Student: The target is a putative transcription regulator from Loigolactobacillus, possibly a single domain of it.

Target sequence: MDNYTLGNSVSLKLLNDKWAGIIIANLDETPSDFMNLREKVHGLSTLNLFNEVSKLNQFNLLDLTEDRRIALTNSGSSFKNILSELNRWGNQHANLKLVAEY

Starting nanobody, numbered sequentially along the chain: EVQLQASGGGLVQAGGSLRLSCAASGSIFRIPLWAWYRQSPGKERELVAKSILSRKYYADSVKGRFTISNDAAKNTVDLQMNSLKPEDTAVYYCNADTFYERGPPYLWPHVWGQGTQVTVSS

Here is the predicted structure of the unmutated complex.
Amino acid sequence: MDNYTLGNSVSLKLLNDKWAGIIIANLDETPSDFMNLREKVHGLSTLNLFNEVSKLNQFNLLDLTEDRRIALTNSGSSFKNILSELNRWGNQHANLKLVAEY
Amino acid sequence: EVQLQASGGGLVQAGGSLRLSCAASGSIFRIPLWAWYRQSPGKERELVAKSILSRKYYADSVKGRFTISNDAAKNTVDLQMNSLKPEDTAVYYCNADTFYERGPPYLWPHVWGQGTQVTVSS
Repeated sequence: MDNYTLGNSVSLKLLNDKWAGIIIANLDETPSDFMNLREKVHGLSTLNLFNEVSKLNQFNLLDLTEDRRIALTNSGSSFKNILSELNRWGNQHANLKLVAEY
Repeated sequence: EVQLQASGGGLVQAGGSLRLSCAASGSIFRIPLWAWYRQSPGKERELVAKSILSRKYYADSVKGRFTISNDAAKNTVDLQMNSLKPEDTAVYYCNADTFYERGPPYLWPHVWGQGTQVTVSS
């Protein structure tokens, strides 16, 4: 039976959200201020950044602390590693000129 | 500004259940943190339950009996109270850390609702 469809359905939803990837890349398991994240994530309003953080929290990828700091969960750190490997693969193996034109 | 309205209190016999509700209204806002507090006569207001986004926290005295839940689309938080004891008799208050559309996050005000009386008879 095809477990590919079930697992990839969830993962591809996250991968198709570029803001999710950018947010996760700028976090780790050490809590950091929401304002620090906002300064690193350009082109997104404060409210839309909060909406993305809330979405990622619903996916169990990050937590908000009582003092309004953000930290990755174990699942969030695992997903961050996956994104890093995807980026590394793309830079090393994909035809970046073809992708840019396409 | 954001305003909170709590409801659902009343009189109930020990072992019974009540569901409290708190609704937020006002300008465009987001609420990352909801809390329920309670206060008995002559005592300090104490935390009962807290919701930070999807994470839930409970006072030891209510753990397993009370459930906090929130609906972000409706800007509401509920407190389901089961297996009520006379010791749960108190005025219950909802509280929120609000997030305004404009302004820096460090100015997020704490907003309190009006209390709702819960009375548990033996």

Tutor: Every structure and binding outcome we discuss is a computational prediction, not a measurement.

Student: Does L53→F push the binder's predicted affinity up or down?

Tutor: Far down. L53, in CDR2, rests against the target's F50, N57 and L64. With phenylalanine the binder has no reliable placement, perhaps because the ring is too bulky for that spot.

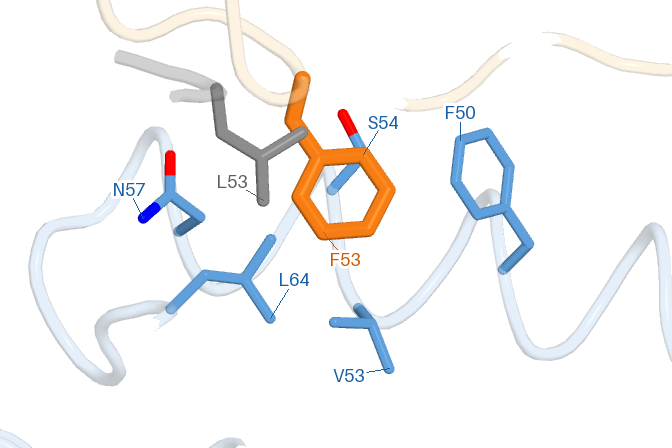
L53→F near target F50, N57 and L64, with the old side chain gray, the new one orange and target residues blue. The close-ups each come from a single predicted structure, whose polar contacts are dashed; some don't hold up in repeat predictions, and the text doesn't count them.

Student: Is D97→K a predicted downgrade from the best design so far?

Tutor: Yes, a large one. D97, in CDR3, forms a salt bridge with target R68. Lysine leaves the pose uncertain, plausibly because two positive charges would face each other.

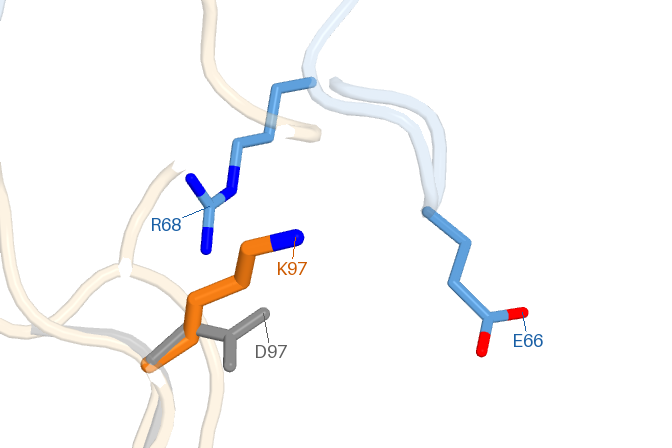
D97→K laid onto the earlier pose, with target E66 and R68.

Student: Is predicted binding gained or reduced with L53→T?

Tutor: Greatly reduced, with no dependable pose. Threonine is shorter and more polar, and probably cannot cover target F50 and L64 as leucine does. Alongside the phenylalanine result, this suggests that both size and hydrophobicity matter.

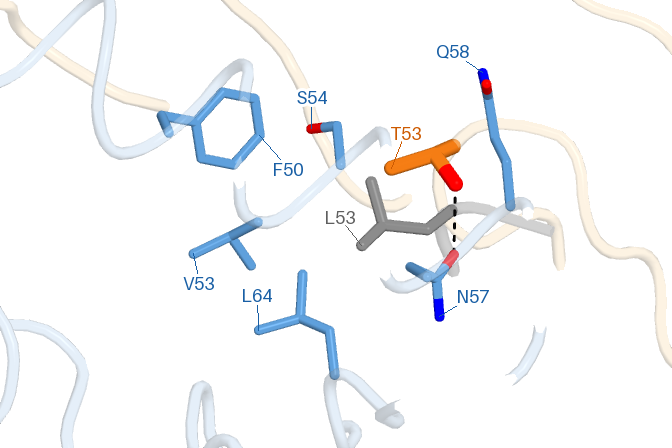
L53→T near target F50, N57 and L64.

Student: Is the R55→T candidate predicted to improve on the best design so far?

Tutor: No, it is a long step backward. R55, in CDR2, hydrogen bonds to target N60 and forms a salt bridge with target D63. Threonine has neither the reach nor the charge, which may be why no clear pose emerges.

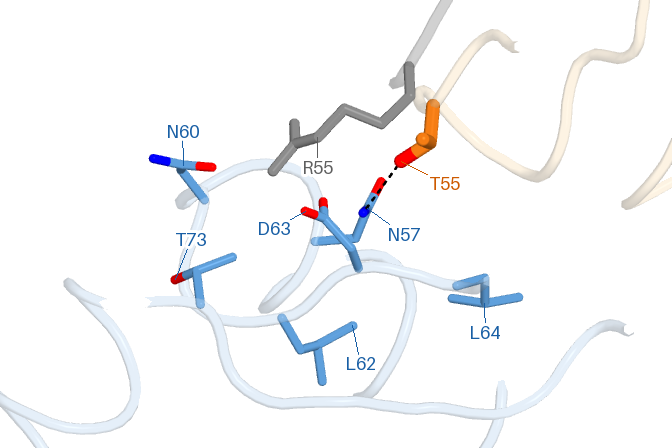
R55→T near target N60 and D63.

Student: Which way does R55→H move the predicted affinity?

Tutor: Sharply down, and the placement is again unreliable. Histidine can hydrogen bond, but it is shorter than arginine and mostly neutral, so it seems a poor partner for target D63.

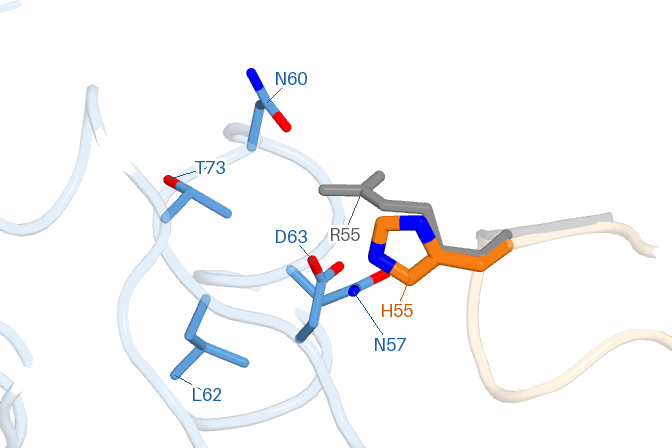
R55→H laid onto the earlier pose, with target N60 and D63.

Student: Should I52→L + Y100→R count as a predicted downgrade?

Tutor: Yes. I52, in CDR2, lies against target L64 and E66, while Y100, in CDR3, only grazes target L47. The candidate has no trustworthy pose, and I cannot assign the loss to either substitution alone.

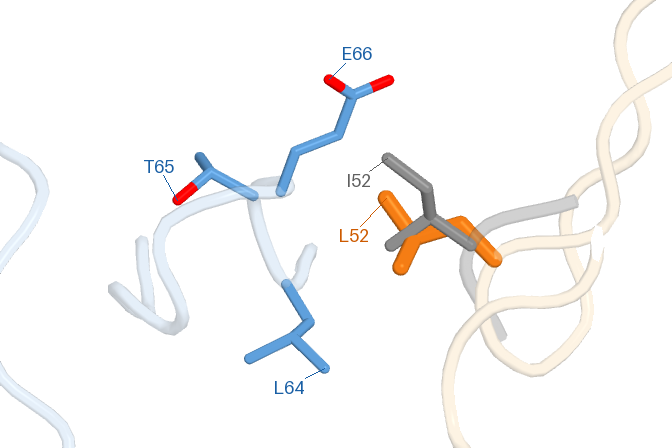
I52→L near target L64, T65 and E66.

Student: Do the predictions show binding gained or reduced with E101→Y?

Tutor: Neither; it is about unchanged. In CDR3, E101 rests on target L47, whereas tyrosine only brushes target T46. This glutamate seems dispensable in the current design, which remains the best so far.

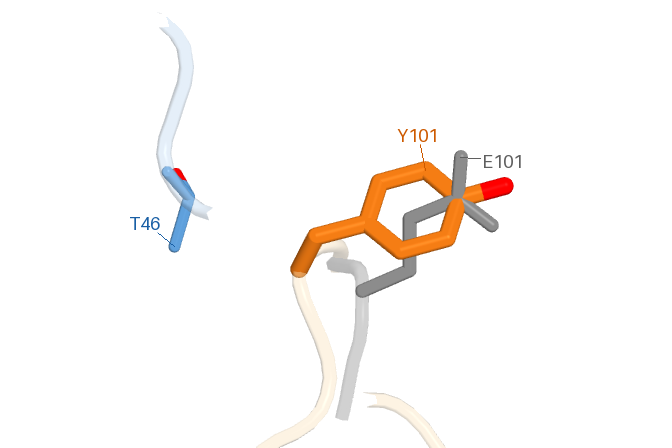
E101→Y near target T46, with the old binder laid onto the new pose.

Student: Is Y100→M a predicted improvement?

Tutor: Yes, and it carries forward. Methionine lightly touches target T46 as well as L47. Nearby, binder T98 gains a backbone hydrogen bond to target R68, and binder F99 leaves target T46 and L47 for R68. The flexible side chain may help indirectly, by letting CDR3 settle differently.

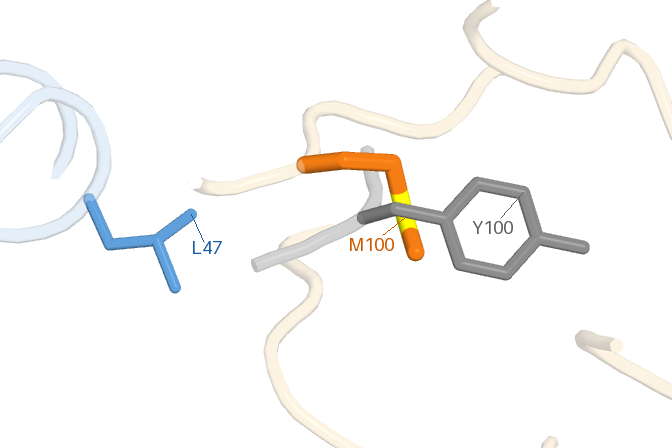
Y100→M near target L47.

Student: Does P32→W + F99→L send the predicted affinity up or down?

Tutor: Up, so both are kept. In CDR1, P32 touches target F50 and L64, and the broad tryptophan ring also reaches E66 and R68. L99 keeps phenylalanine's contacts with target F34 and F50 but loses R68. Binder E101 gains a backbone hydrogen bond to target T46, while binder D97 and T98 lose their bonds to R68. This candidate alone cannot say which substitution helps.

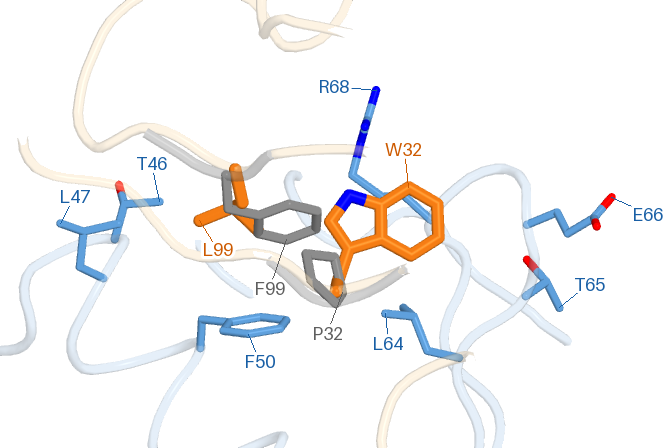
P32→W + F99→L near target F50, L64, E66 and R68.

Student: Is R30→Y + L99→W a downgrade in the predictions?

Tutor: Yes, a large one. In CDR1, tyrosine keeps R30's contacts with target L47 and F50 but loses its hydrogen bond to N51. W99 reaches target V53 as well as F34 and F50, and binder D97 regains its salt bridge, but binder E101 loses hold of target S45 and T46. The missing hydrogen bond or crowding by tryptophan could be responsible.

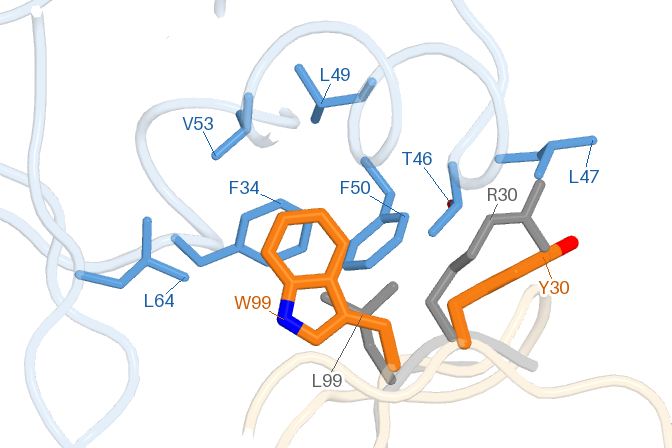
R30→Y + L99→W near target F34, L47, F50 and V53.

Student: With K50→D, is predicted binding gained or reduced?

Tutor: Heavily reduced. Binder K50, in CDR2, forms a salt bridge with target E66. Aspartate would turn attraction into repulsion, a likely reason why the pose becomes uncertain.

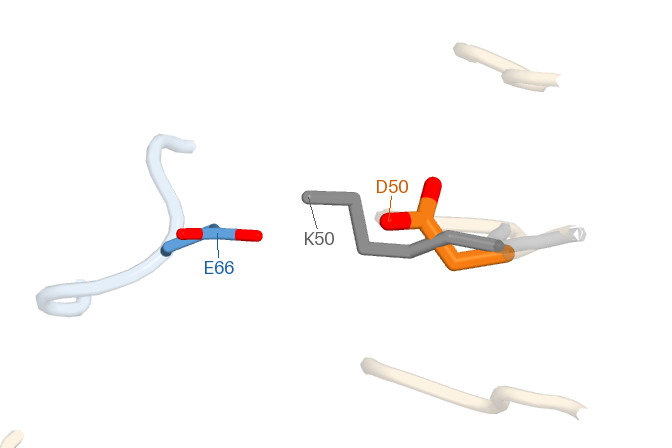
K50→D laid onto the earlier pose, with target E66.

Student: Is L99→F expected to improve on the best design so far?

Tutor: No, it is roughly equal, so leucine stays. Phenylalanine adds target L64 and R68 to F34 and F50, and binder D97 and T98 bond to R68 again, but contacts with target M35, T46 and E66 are lost elsewhere. Since this reversal changes little, the earlier paired gain probably comes from W32.

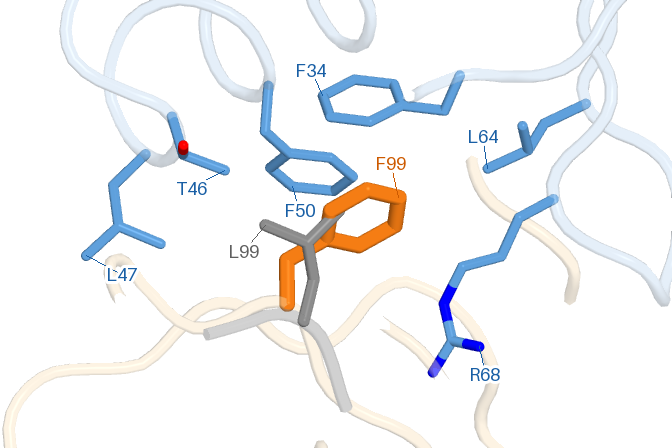
L99→F near target F34, F50, L64 and R68.

Student: Does W32→A raise or lower the predicted affinity?

Tutor: It lowers it. Alanine keeps target F50 but cannot reach L64, E66 or R68. Binder D97's salt bridge returns without making up the loss, which supports the value of a large ring at position 32.

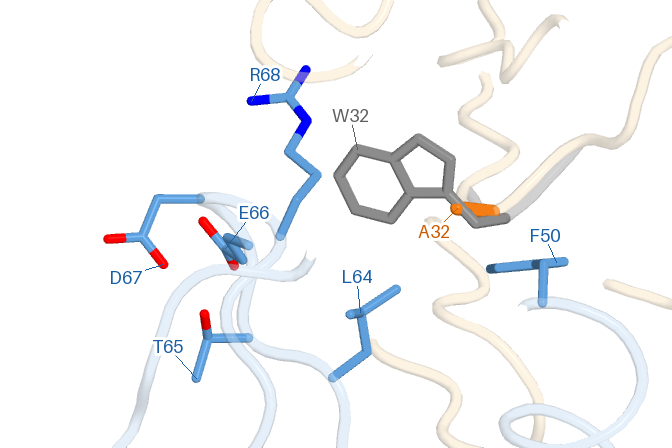
W32→A near target F50, L64, E66 and R68.

Student: Would F29→H be a predicted downgrade?

Tutor: Yes. F29, in CDR1, only skims target L47. Histidine sits more fully against it, and binder D97 regains its salt bridge, so the contacts do not explain the loss.

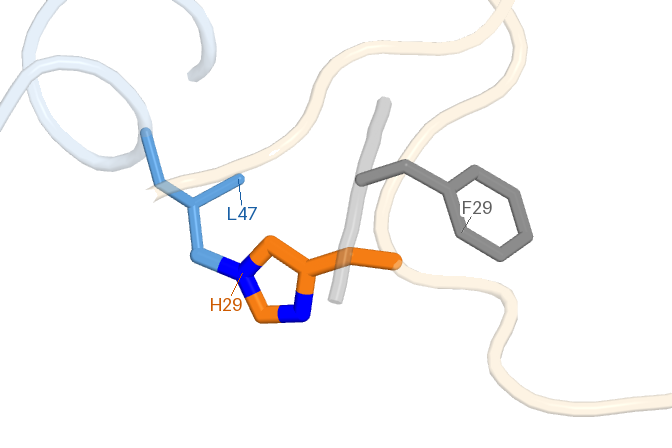
F29→H near target L47.

Student: Is predicted binding gained or reduced with W32→V + L53→T + R55→S?

Tutor: Greatly reduced, with no credible pose. The candidate shrinks both side chains covering target F50 and L64 and removes the charge facing target D63. L53→T is already very damaging alone in the starting design, but the shares here cannot be separated.

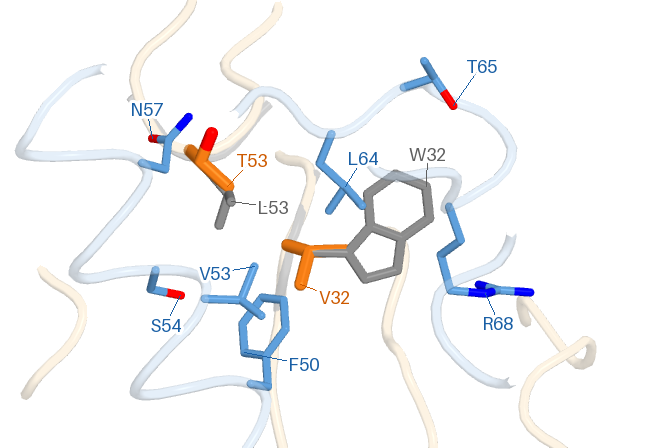
W32→V + L53→T laid onto the earlier pose, with target F50, N57, L64 and R68.

Student: Do the predictions make R55→V an improvement?

Tutor: No, a big step backward, with the placement in doubt. Valine can neither hydrogen bond to target N60 nor pair with D63. Like threonine and histidine, it points to a need for a long, positive side chain.

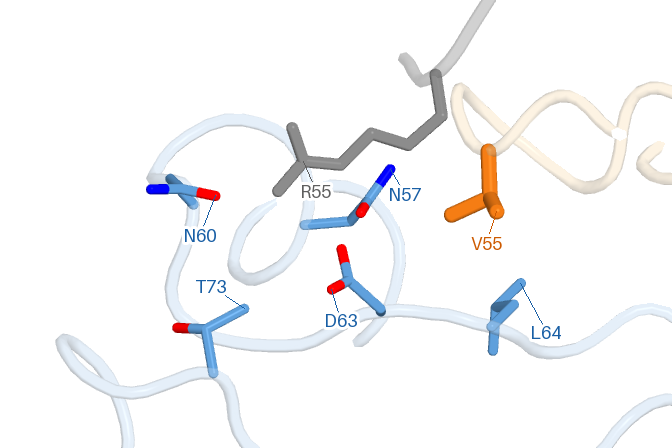
R55→V near target N60 and D63.

Student: Does I28→A move the predicted affinity up or down?

Tutor: Up, and it is kept. I28, in CDR1, leans on target L47, which alanine scarcely meets. Binder W32 gives up target E66 but gains F34 and a hydrogen bond to the T65 backbone. Binder D97 pairs with target R68 again, though binder E101 loses its backbone bond to T46. Less bulk may let CDR1 seat itself better.

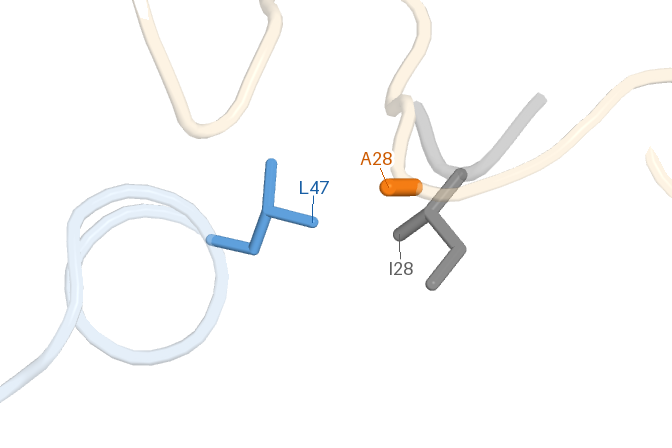
I28→A near target L47.

Student: Is I52→L + S54→R + Y106→V a predicted downgrade from the best design so far?

Tutor: No, an upgrade, and all are kept. L52 adds target T65 to L64 and E66. In CDR2, R54 retains the backbone hydrogen bond to target N57 and trades serine's side-chain bond for contact along N57 and Q58. In CDR3, Y106 has no steady contact, whereas valine meets target M35 and T46. Binder W32 also reaches target I70, though binder T98 loses its bond to R68. No single substitution can take the credit, but the earlier loss with I52→L + Y100→R evidently does not rule out leucine.

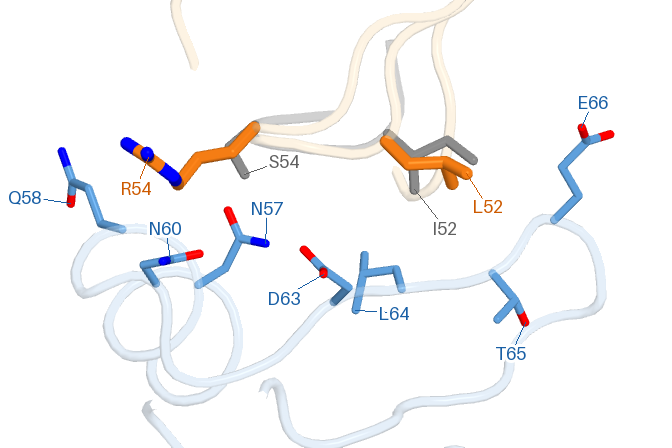
I52→L + S54→R near target N57, Q58, L64, T65 and E66.

Student: Which design comes out best overall?

Tutor: That one, carrying I28→A + P32→W + I52→L + S54→R + F99→L + Y100→M + Y106→V. It is predicted to bind far better than the start, with a confidently modelled interface.

Final sequence: EVQLQASGGGLVQAGGSLRLSCAASGSAFRIWLWAWYRQSPGKERELVAKSLLRRKYYADSVKGRFTISNDAAKNTVDLQMNSLKPEDTAVYYCNADTLMERGPPVLWPHVWGQGTQVTVSS

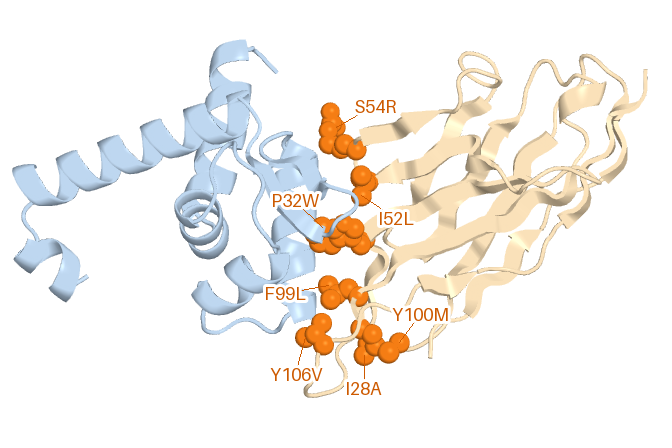
The final complex, with the target pale blue, the binder pale orange and side chains that differ from the start as orange spheres.

Student: What does this target want from a binder?

Tutor: The predictions favor hydrophobic cover over the target's F34, F50 and L64. On the binder, that means tryptophan at 32, leucine at 53, and leucine or phenylalanine at 99. Around this patch they favor complementary charges: binder K50 against target E66, R55 against D63, and D97 near R68, although that last salt bridge comes and goes.

At the edges, they favor small alanine at 28 and methionine at 100, and favor L52, R54 and V106 as a group. The best design also keeps binder R30 bonded to target N51 and binder W108 against target F34, M35 and R68, though neither is tested alone.

They disfavor reversing the charge at binder position 50 or 97, short neutral residues at 55, phenylalanine or threonine at 53, alanine at 32, histidine at 29, and Y30 combined with W99. A closer contact at one position does not by itself mean better predicted binding.